The target is a DUF6093 family protein from Micrococcales, possibly a single domain of it. Its binding site combines an N-terminal helix, where acidic and nonpolar side chains mix, with a loop and neighbouring arginine-bearing strands.

Target sequence: MSEILDDITEARADAEALMIDTCTVEVLGAPVVDRTTGKSTVPRTVVYPDPAWPDTHRWARGPCKVQAAQSQESTPEAGGHTSTEQRYRIDFPVGSFKARPGMVVTIRTSPADPLQEGTTYKIVAPFGKTLATAQRCYAEQEV

The starting design is a 71-residue minibinder: QTQAEAARALHFSYDDLARIERYARREPGRSPEYYGALREFARILARTGDEFDPEDARLIFRRFVKRVLRQ

This is the structural model for those sequences.
């Protein structure tokens, strides 16, 4: 068992080498209304990369990998509505943080696709396996 | 356990096992030792009881076979 765990550790490093995008992941708090202006704001707390990490930390830049996920297109019965939903898959290093539904991912840099810089995604469902090489999440693009 | 029985227990097909082999960056040929390692890897996956992402299987198998065949 320990030898296969060593193989997995090396495979995780290989997976991290493919995470060429960078991101910030935030948890949204309850809306807060400013009694003076009446404006409503939603507090945001950064959970990845951890703000306590020094700039030299291996994950300080927030490595991730964003790709369009293959979605199974739902074919409705005769007379039904057809919908095509673009799902995304976002990979993070194993152990970098614990992804949860509702967290918001903002892409900071994306060398292969600069047009997605600044795009936000909402984590819908993390899906993890005991022997995963990356922390994987399904996500939907926000505005 | 036969290779077919192991593949069915893991919800793998023979095509999935062939894809694992193709995705490995090293291809040591079709040696009995290589296919023995592939079968052993399939048995390990069966013991976990989880379905695996194809990328996980590919990356882990590559490291597994590199280690096992060096012995």
């Amino acid at each position: 068992m320990s030898e296969i765990l060593d193989d997995i550790t090396e495979a995780r490093a290989d997976a991290e080498a493919l995470m060429i995008d960078t991101c910030t992941v935030e948890v949204l708090g309850a809306p807060v209304v400013d009694r003076t202006t009446g404006k409503s704001t939603v507090p945001r707390t950064v959970v990845y990369p951890d703000p306590a990490w020094p700039d030299t930390h291996r994950w300080a830049r927030g490595p991730c990998k964003v790709q369009a996920a293959q979605s199974q297109e739902s074919t409705p019965e005769a007379g039904g509505h057809t919908s095509t939903e673009q799902r995304y898959r976002i990979d993070f290093p194993v152990g970098s943080f614990k992804a949860r539904p509702g967290m918001v991912v903002t892409i900071r840099t994306s060398p292969a696709d600069p047009l997605q810089e600044g795009t936000t995604y909402k984590i819908v469902a993390p899906f993890g396996k005991t022997l995963a090489t990356a922390q994987r999440c399904y996500a939907e693009q926000e505005v | 356990q036969t290779q077919a029985e192991a593949a069915r227990a893991l919800h793998f097909s023979y095509d999935d096992l062939a894809r694992i082999e193709r995705y490995a960056r090293r291809e040591p040929g079709r040696s009995p030792e290589y296919y023995g390692a592939l079968r052993e890897f399939a048995r390990i996956l069966a013991r976990t009881g989880d379905e695996f992402d194809p990328e996980d299987a590919r990356l882990i198998f590559r490291r597994f076979v590199k280690r096992v065949l060096r012995q």

All structures and binding outcomes here are computed, not measured. Substitutions are always in the binder, and each candidate is built from and compared with the current lead, initially the starting design.

The first candidate is Asp56Trp. In binder helix 4, Asp56 lies against target Ala132 and Thr133, hydrogen-bonds to the Thr133 backbone and side chain, and pairs with target Arg136. Predicted binding is far weaker, with no reliable bound arrangement. A bulky, neutral indole probably cannot replace the small carboxylate in this polar network.

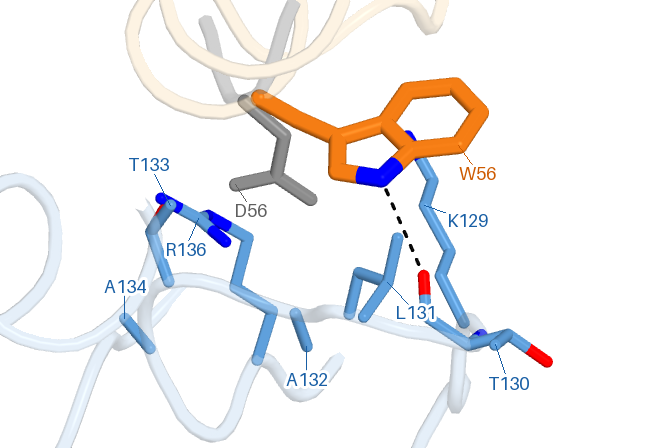
Asp56Trp near target Thr133 and Arg136, with the old side chain gray, the new one orange and target residues blue. These views use one predicted model apiece and draw its polar contacts as dashes; the discussion ignores those that don't recur across predictions.

Ser31Val + Phe64Tyr changes a helix 3 serine with no lasting target contact and a helix 4 ring resting on target Ile4. Predicted affinity increases, making this the current lead. Tyr64 keeps the Ile4 contact, Val31 stays off the interface, and binder Ile60 trades target Leu131 for Ala11. These contacts do not reveal which substitution helps.

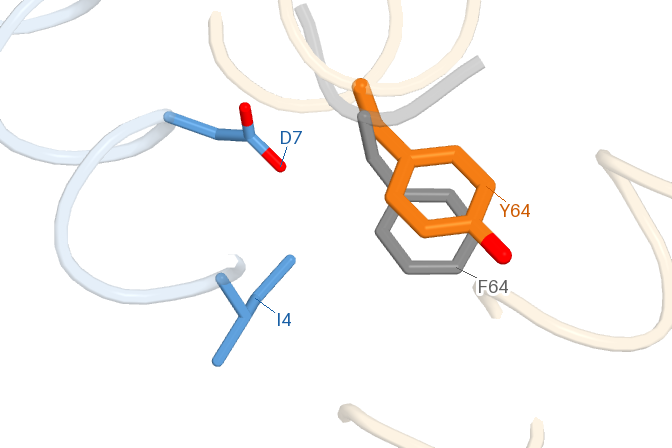
Phe64Tyr beside target Ile4 and Asp7.

Next comes Ile44Val + Glu51Gln + Glu55Met + Asp56Phe. Ile44 grazes target Ile4 and Glu51 grazes target Lys129; Glu55 pairs with target Lys65 but lies near the like-charged Asp91, and Asp56 holds its polar network. The candidate greatly underperforms in silico and cannot be placed with confidence. Losing Asp56 could suffice, although two other acids disappear with it.

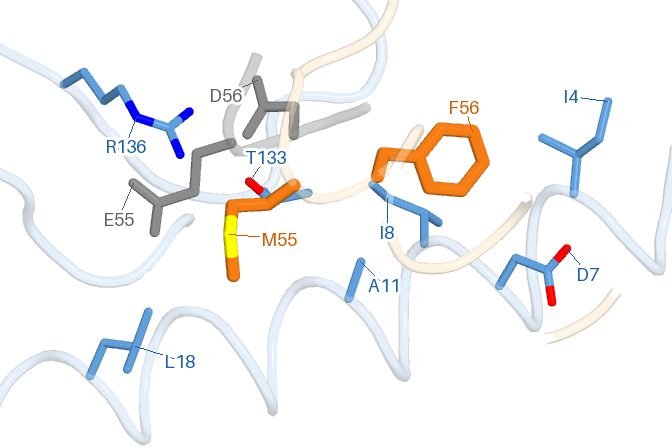
Asp56Phe and Glu55Met with target Thr133 and Arg136.

Phe41Tyr + Phe52Thr + Asp53Glu + Glu55Ala alters the rings touching target Ile4 and Leu131, respectively, and the acids paired with target Arg89 and Lys65. The set is expected to reduce affinity sharply, and no dependable complex emerges. Nonpolar packing and charge pairing may both suffer, but their shares cannot be separated.

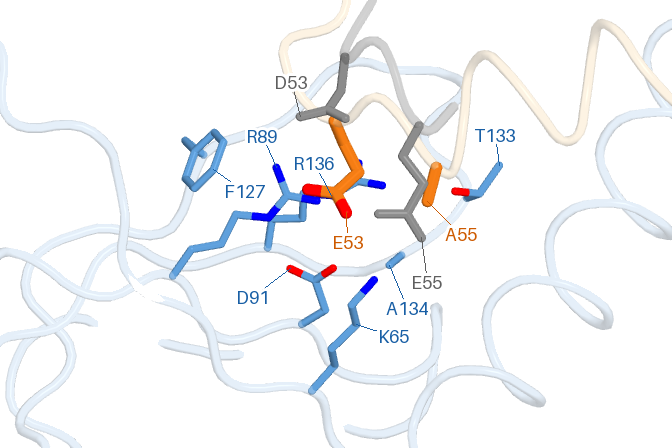
Asp53Glu and Glu55Ala, overlaid on the earlier design's pose, near target Lys65, Arg89 and Arg136.

Asp56Tyr replaces only the acid that engages target Thr133 and Arg136. Predicted affinity falls steeply, leaving the binding mode uncertain. Tyrosine can hydrogen-bond, but its hydroxyl is uncharged and probably reaches too far to take over aspartate's role.

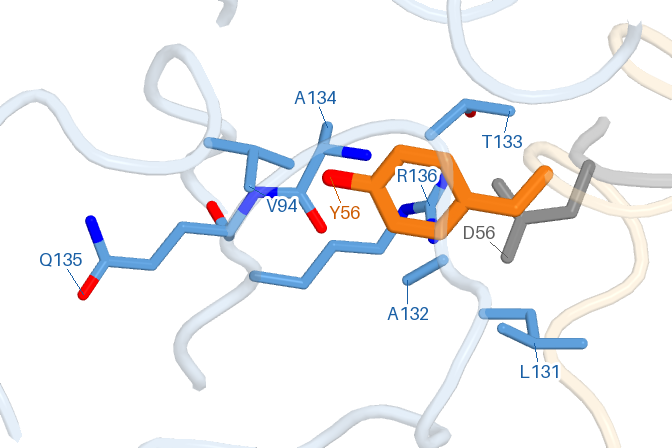
Asp56Tyr, overlaid on the earlier design's pose, near target Thr133 and Arg136.

Phe41Ile + Phe52Asp + Asp56Leu + Arg63Asn changes the same two rings, the Asp56 network, and an arginine that runs along the target helix to pair with Asp14. Predicted binding is much weaker, without a trustworthy pose. Leucine is closer to aspartate in size but offers no polar group; that is one plausible cause among several.

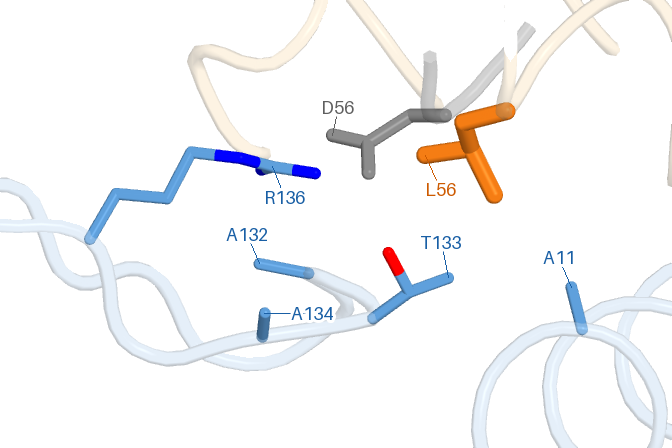
Asp56Leu with target Ala132, Thr133 and Arg136.

In Ile44Leu + Tyr64Glu, both original residues meet target Ile4, Ile44 only lightly. This pair underperforms badly in silico and finds no convincing placement. Glutamate may be the problem, since it removes a ring and brings negative charge toward an acidic helix, but it is not tested alone.

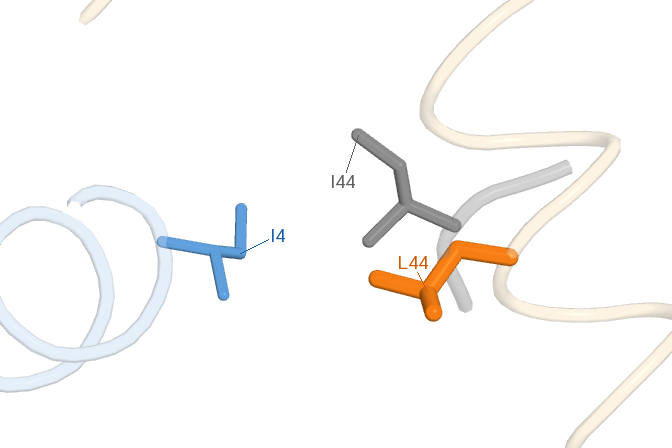
Ile44Leu, overlaid on the earlier design's pose, beside target Ile4.

Glu51Asp + Phe52Pro lies in the binder loop before helix 4, where Glu51 brushes target Lys129 and Phe52 rests on target Leu131. Predicted affinity is essentially unchanged, so the current lead stays. Asp51 makes a backbone hydrogen bond to Lys129, Pro52 only skims Lys129 and Leu131, and binder Glu55 loses target Lys65. Gains and losses may cancel.

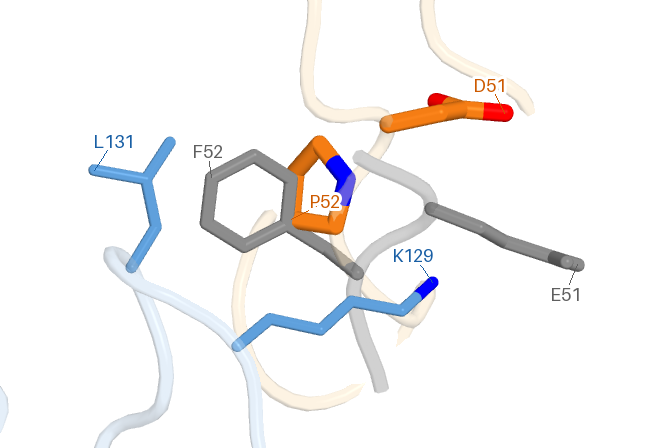
Phe52Pro and Glu51Asp beside target Lys129 and Leu131.

Glu55Gln + Arg67Tyr neutralizes two helix 4 residues: Glu55, paired with target Lys65, and Arg67, paired with target Glu3 and Asp7. Predicted affinity decreases greatly, and the complex is poorly defined. Any relief of repulsion from target Asp91 is probably outweighed by the missing salt bridges.

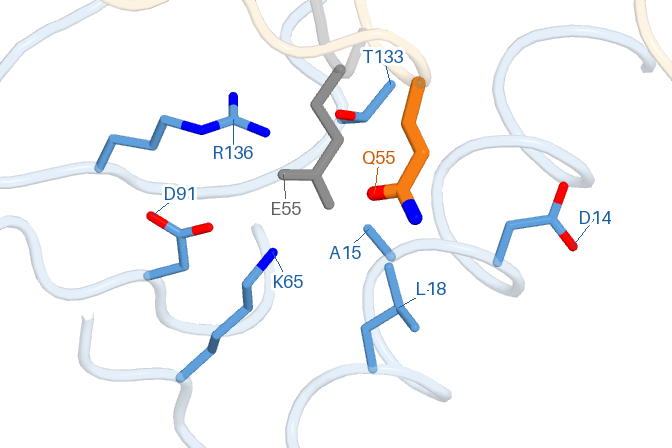
Glu55Gln near target Lys65, Asp91 and Arg136.

Phe52Pro now appears alone, replacing the ring on target Leu131. Predicted binding is stronger, and this becomes the current lead. Proline keeps the Leu131 contact, while binder Ile44 settles against target Ile4 and binder Arg63 pairs with target Glu10. Binder Asp53, Glu55 and Tyr64 lose their hold on target Arg89, Lys65 and Ile4, respectively. Proline restricts the backbone and may hold the loop in a suitable shape.

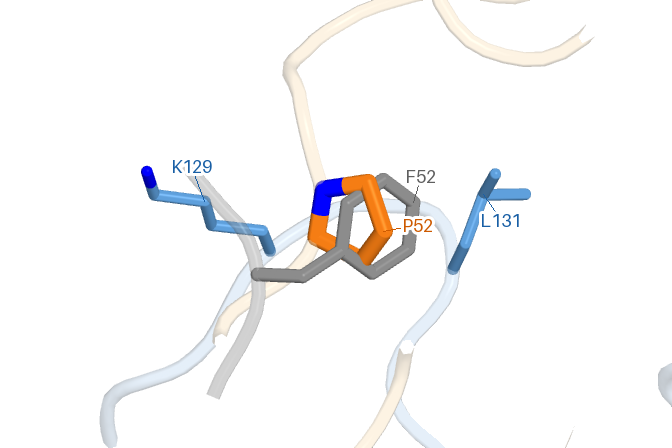
Phe52Pro beside target Lys129 and Leu131.

Leu45Ile + Thr48Ser + Glu51Asp + Arg58Phe changes two helix 3 residues at the edge of target Leu131, a loop residue with a backbone hydrogen bond to target Lys129, and an arginine without a steady partner. The combination outperforms in silico and is carried forward. Asp51 forms a salt bridge with Lys129, Ile45 still grazes Leu131, Ser48 brushes target Met1, and Phe58 makes no lasting contact. The salt bridge may help, but Glu51Asp brought no benefit alongside Phe52Pro earlier, so credit stays with the group.

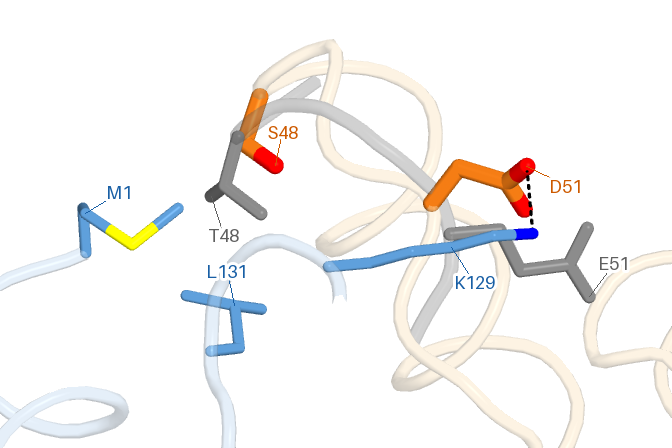
Glu51Asp and Thr48Ser with target Met1, Lys129 and Leu131.

Consider Asp50Asn + Pro52Ala + Asp53Ser + Leu59Pro. Asp50 hydrogen-bonds to target Thr130, Pro52 touches target Leu131, Asp53 pairs with target Arg136, and Leu59 leans on target Thr133. Predicted binding is far weaker. Asn50 and Ala52 retain contact with Leu131, but that hydrogen bond, the salt bridge and the Leu59 packing vanish. Proline at position 59 may also distort helix 4.

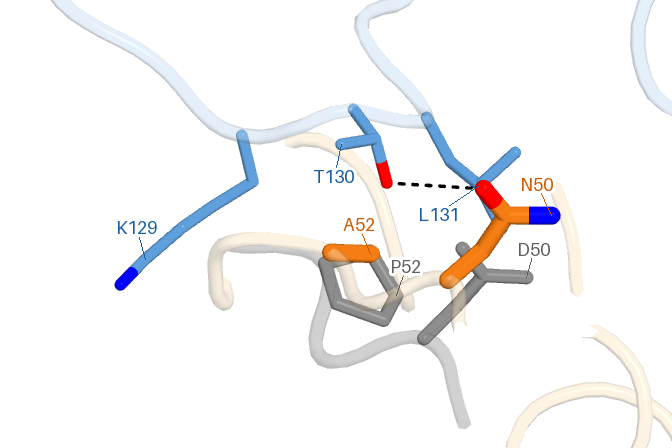
Asp50Asn and Pro52Ala beside target Lys129, Thr130 and Leu131.

Phe41Leu + Asp50Glu + Asp53Ala + Tyr64Asp affects the loop acids bound to target Thr130 and Arg136, along with two rings at target Ile4, where Tyr64 now makes only light contact. These substitutions are expected to reduce affinity severely, and the pose is unresolved. Disturbing both the helix and loop contacts is a likely explanation.

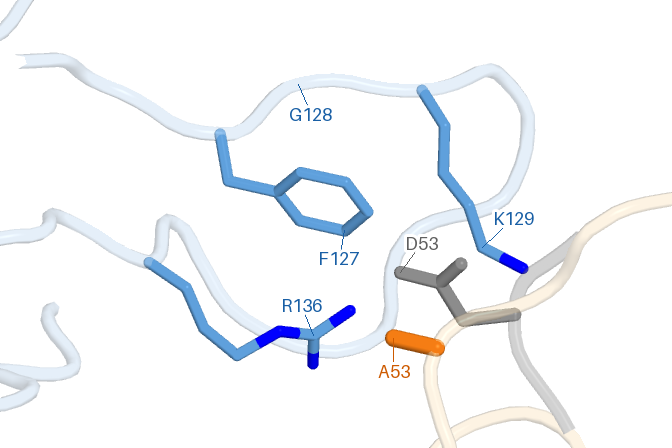
Asp53Ala near target Lys129 and Arg136.

Glu21Asp shortens a helix 2 side chain with no steady target contact. Predicted binding is about the same, and the substitution is not kept. Asp21 also stays clear of the target, so a neutral result is reasonable, although binder Asp50 loses some packing against target Thr130.

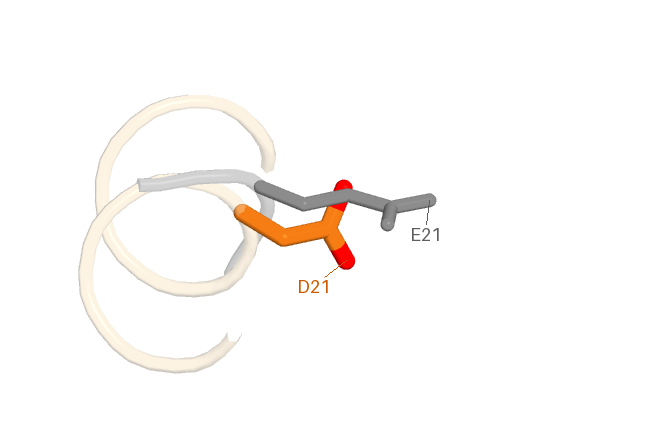
Glu21Asp, with no target residue close enough to draw.

Asp53Asn + Asp56Ala removes two charges paired with target Arg136, together with the Asp56 hydrogen bonds to target Thr133. Predicted affinity drops drastically, with no credible docking. Alanine cannot be too bulky, which suggests that the lost polar interactions matter in themselves.

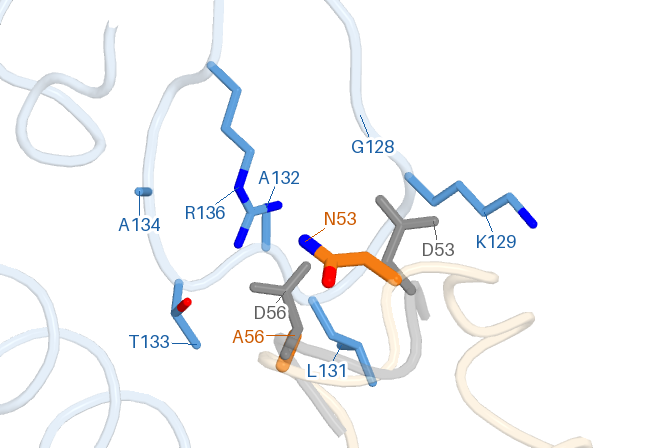
Asp56Ala and Asp53Asn, overlaid on the earlier design's pose, near target Thr133 and Arg136.

Asp53Thr changes only the loop acid that lies against target Lys129 and pairs with target Arg136. Predicted affinity decreases, so the current lead stands. Thr53 still touches Lys129, and binder Asp51 gains a backbone hydrogen bond to target Thr130, but the salt bridge from position 53 is gone. Negative charge appears useful here.

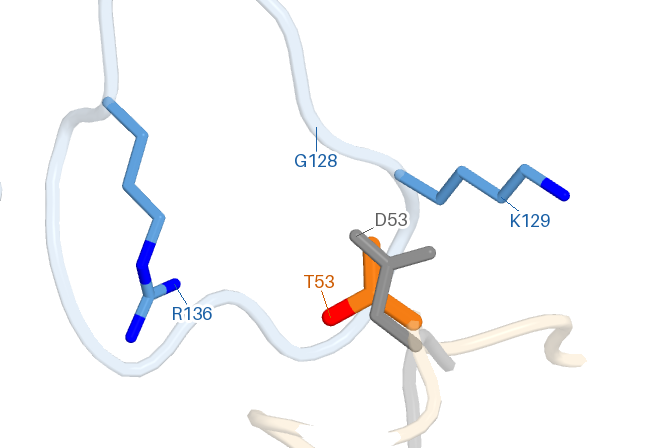
Asp53Thr beside target Lys129 and Arg136.

The best design overall carries Ser31Val + Leu45Ile + Thr48Ser + Glu51Asp + Phe52Pro + Arg58Phe + Phe64Tyr. It has a confidently modelled interface and far stronger predicted binding than the start.

Final sequence: QTQAEAARALHFSYDDLARIERYARREPGRVPEYYGALREFARIIARSGDDPDPEDAFLIFRRYVKRVLRQ

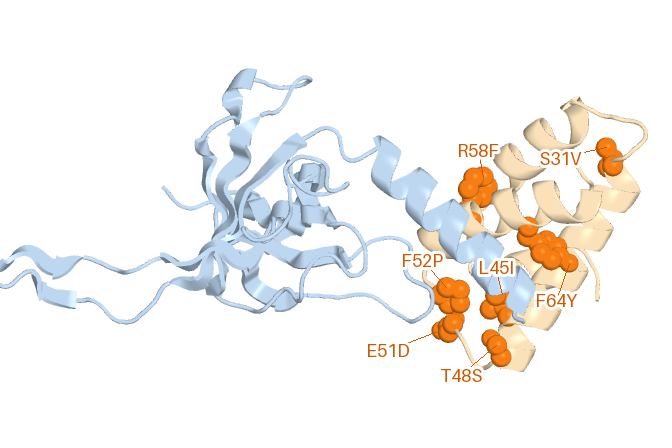
The final complex, with the target pale blue, the binder pale orange and side chains that differ from the start as orange spheres.

The predictions favor a binder with acids facing the target's loop and basic strand residues, and arginines facing its acidic helix. The clearest preference is for binder Asp56, engaging target Thr133 and Arg136, followed by Asp53, also paired with Arg136. In the final model, binder Asp50 hydrogen-bonds to target Thr130, Asp51 pairs with target Lys129, and Glu55 with target Arg89 and Arg136. Binder Arg62, Arg63 and Arg67 collectively pair with target Glu3, Asp7, Glu10 and Asp14, though none is tested alone.

Nonpolar contacts complete the interface: binder Phe41 meets target Ile4, Leu59 and Ile60 meet target Thr133, and Ile60 also reaches target Ile8 and Ala11. At target Leu131, proline is favored over phenylalanine at binder position 52. The predictions argue against aromatic residues at binder position 56 and against removing the charge at 53 or 56. Acids at 64 and proline at 59 also look best avoided, although that evidence comes only from combined substitutions.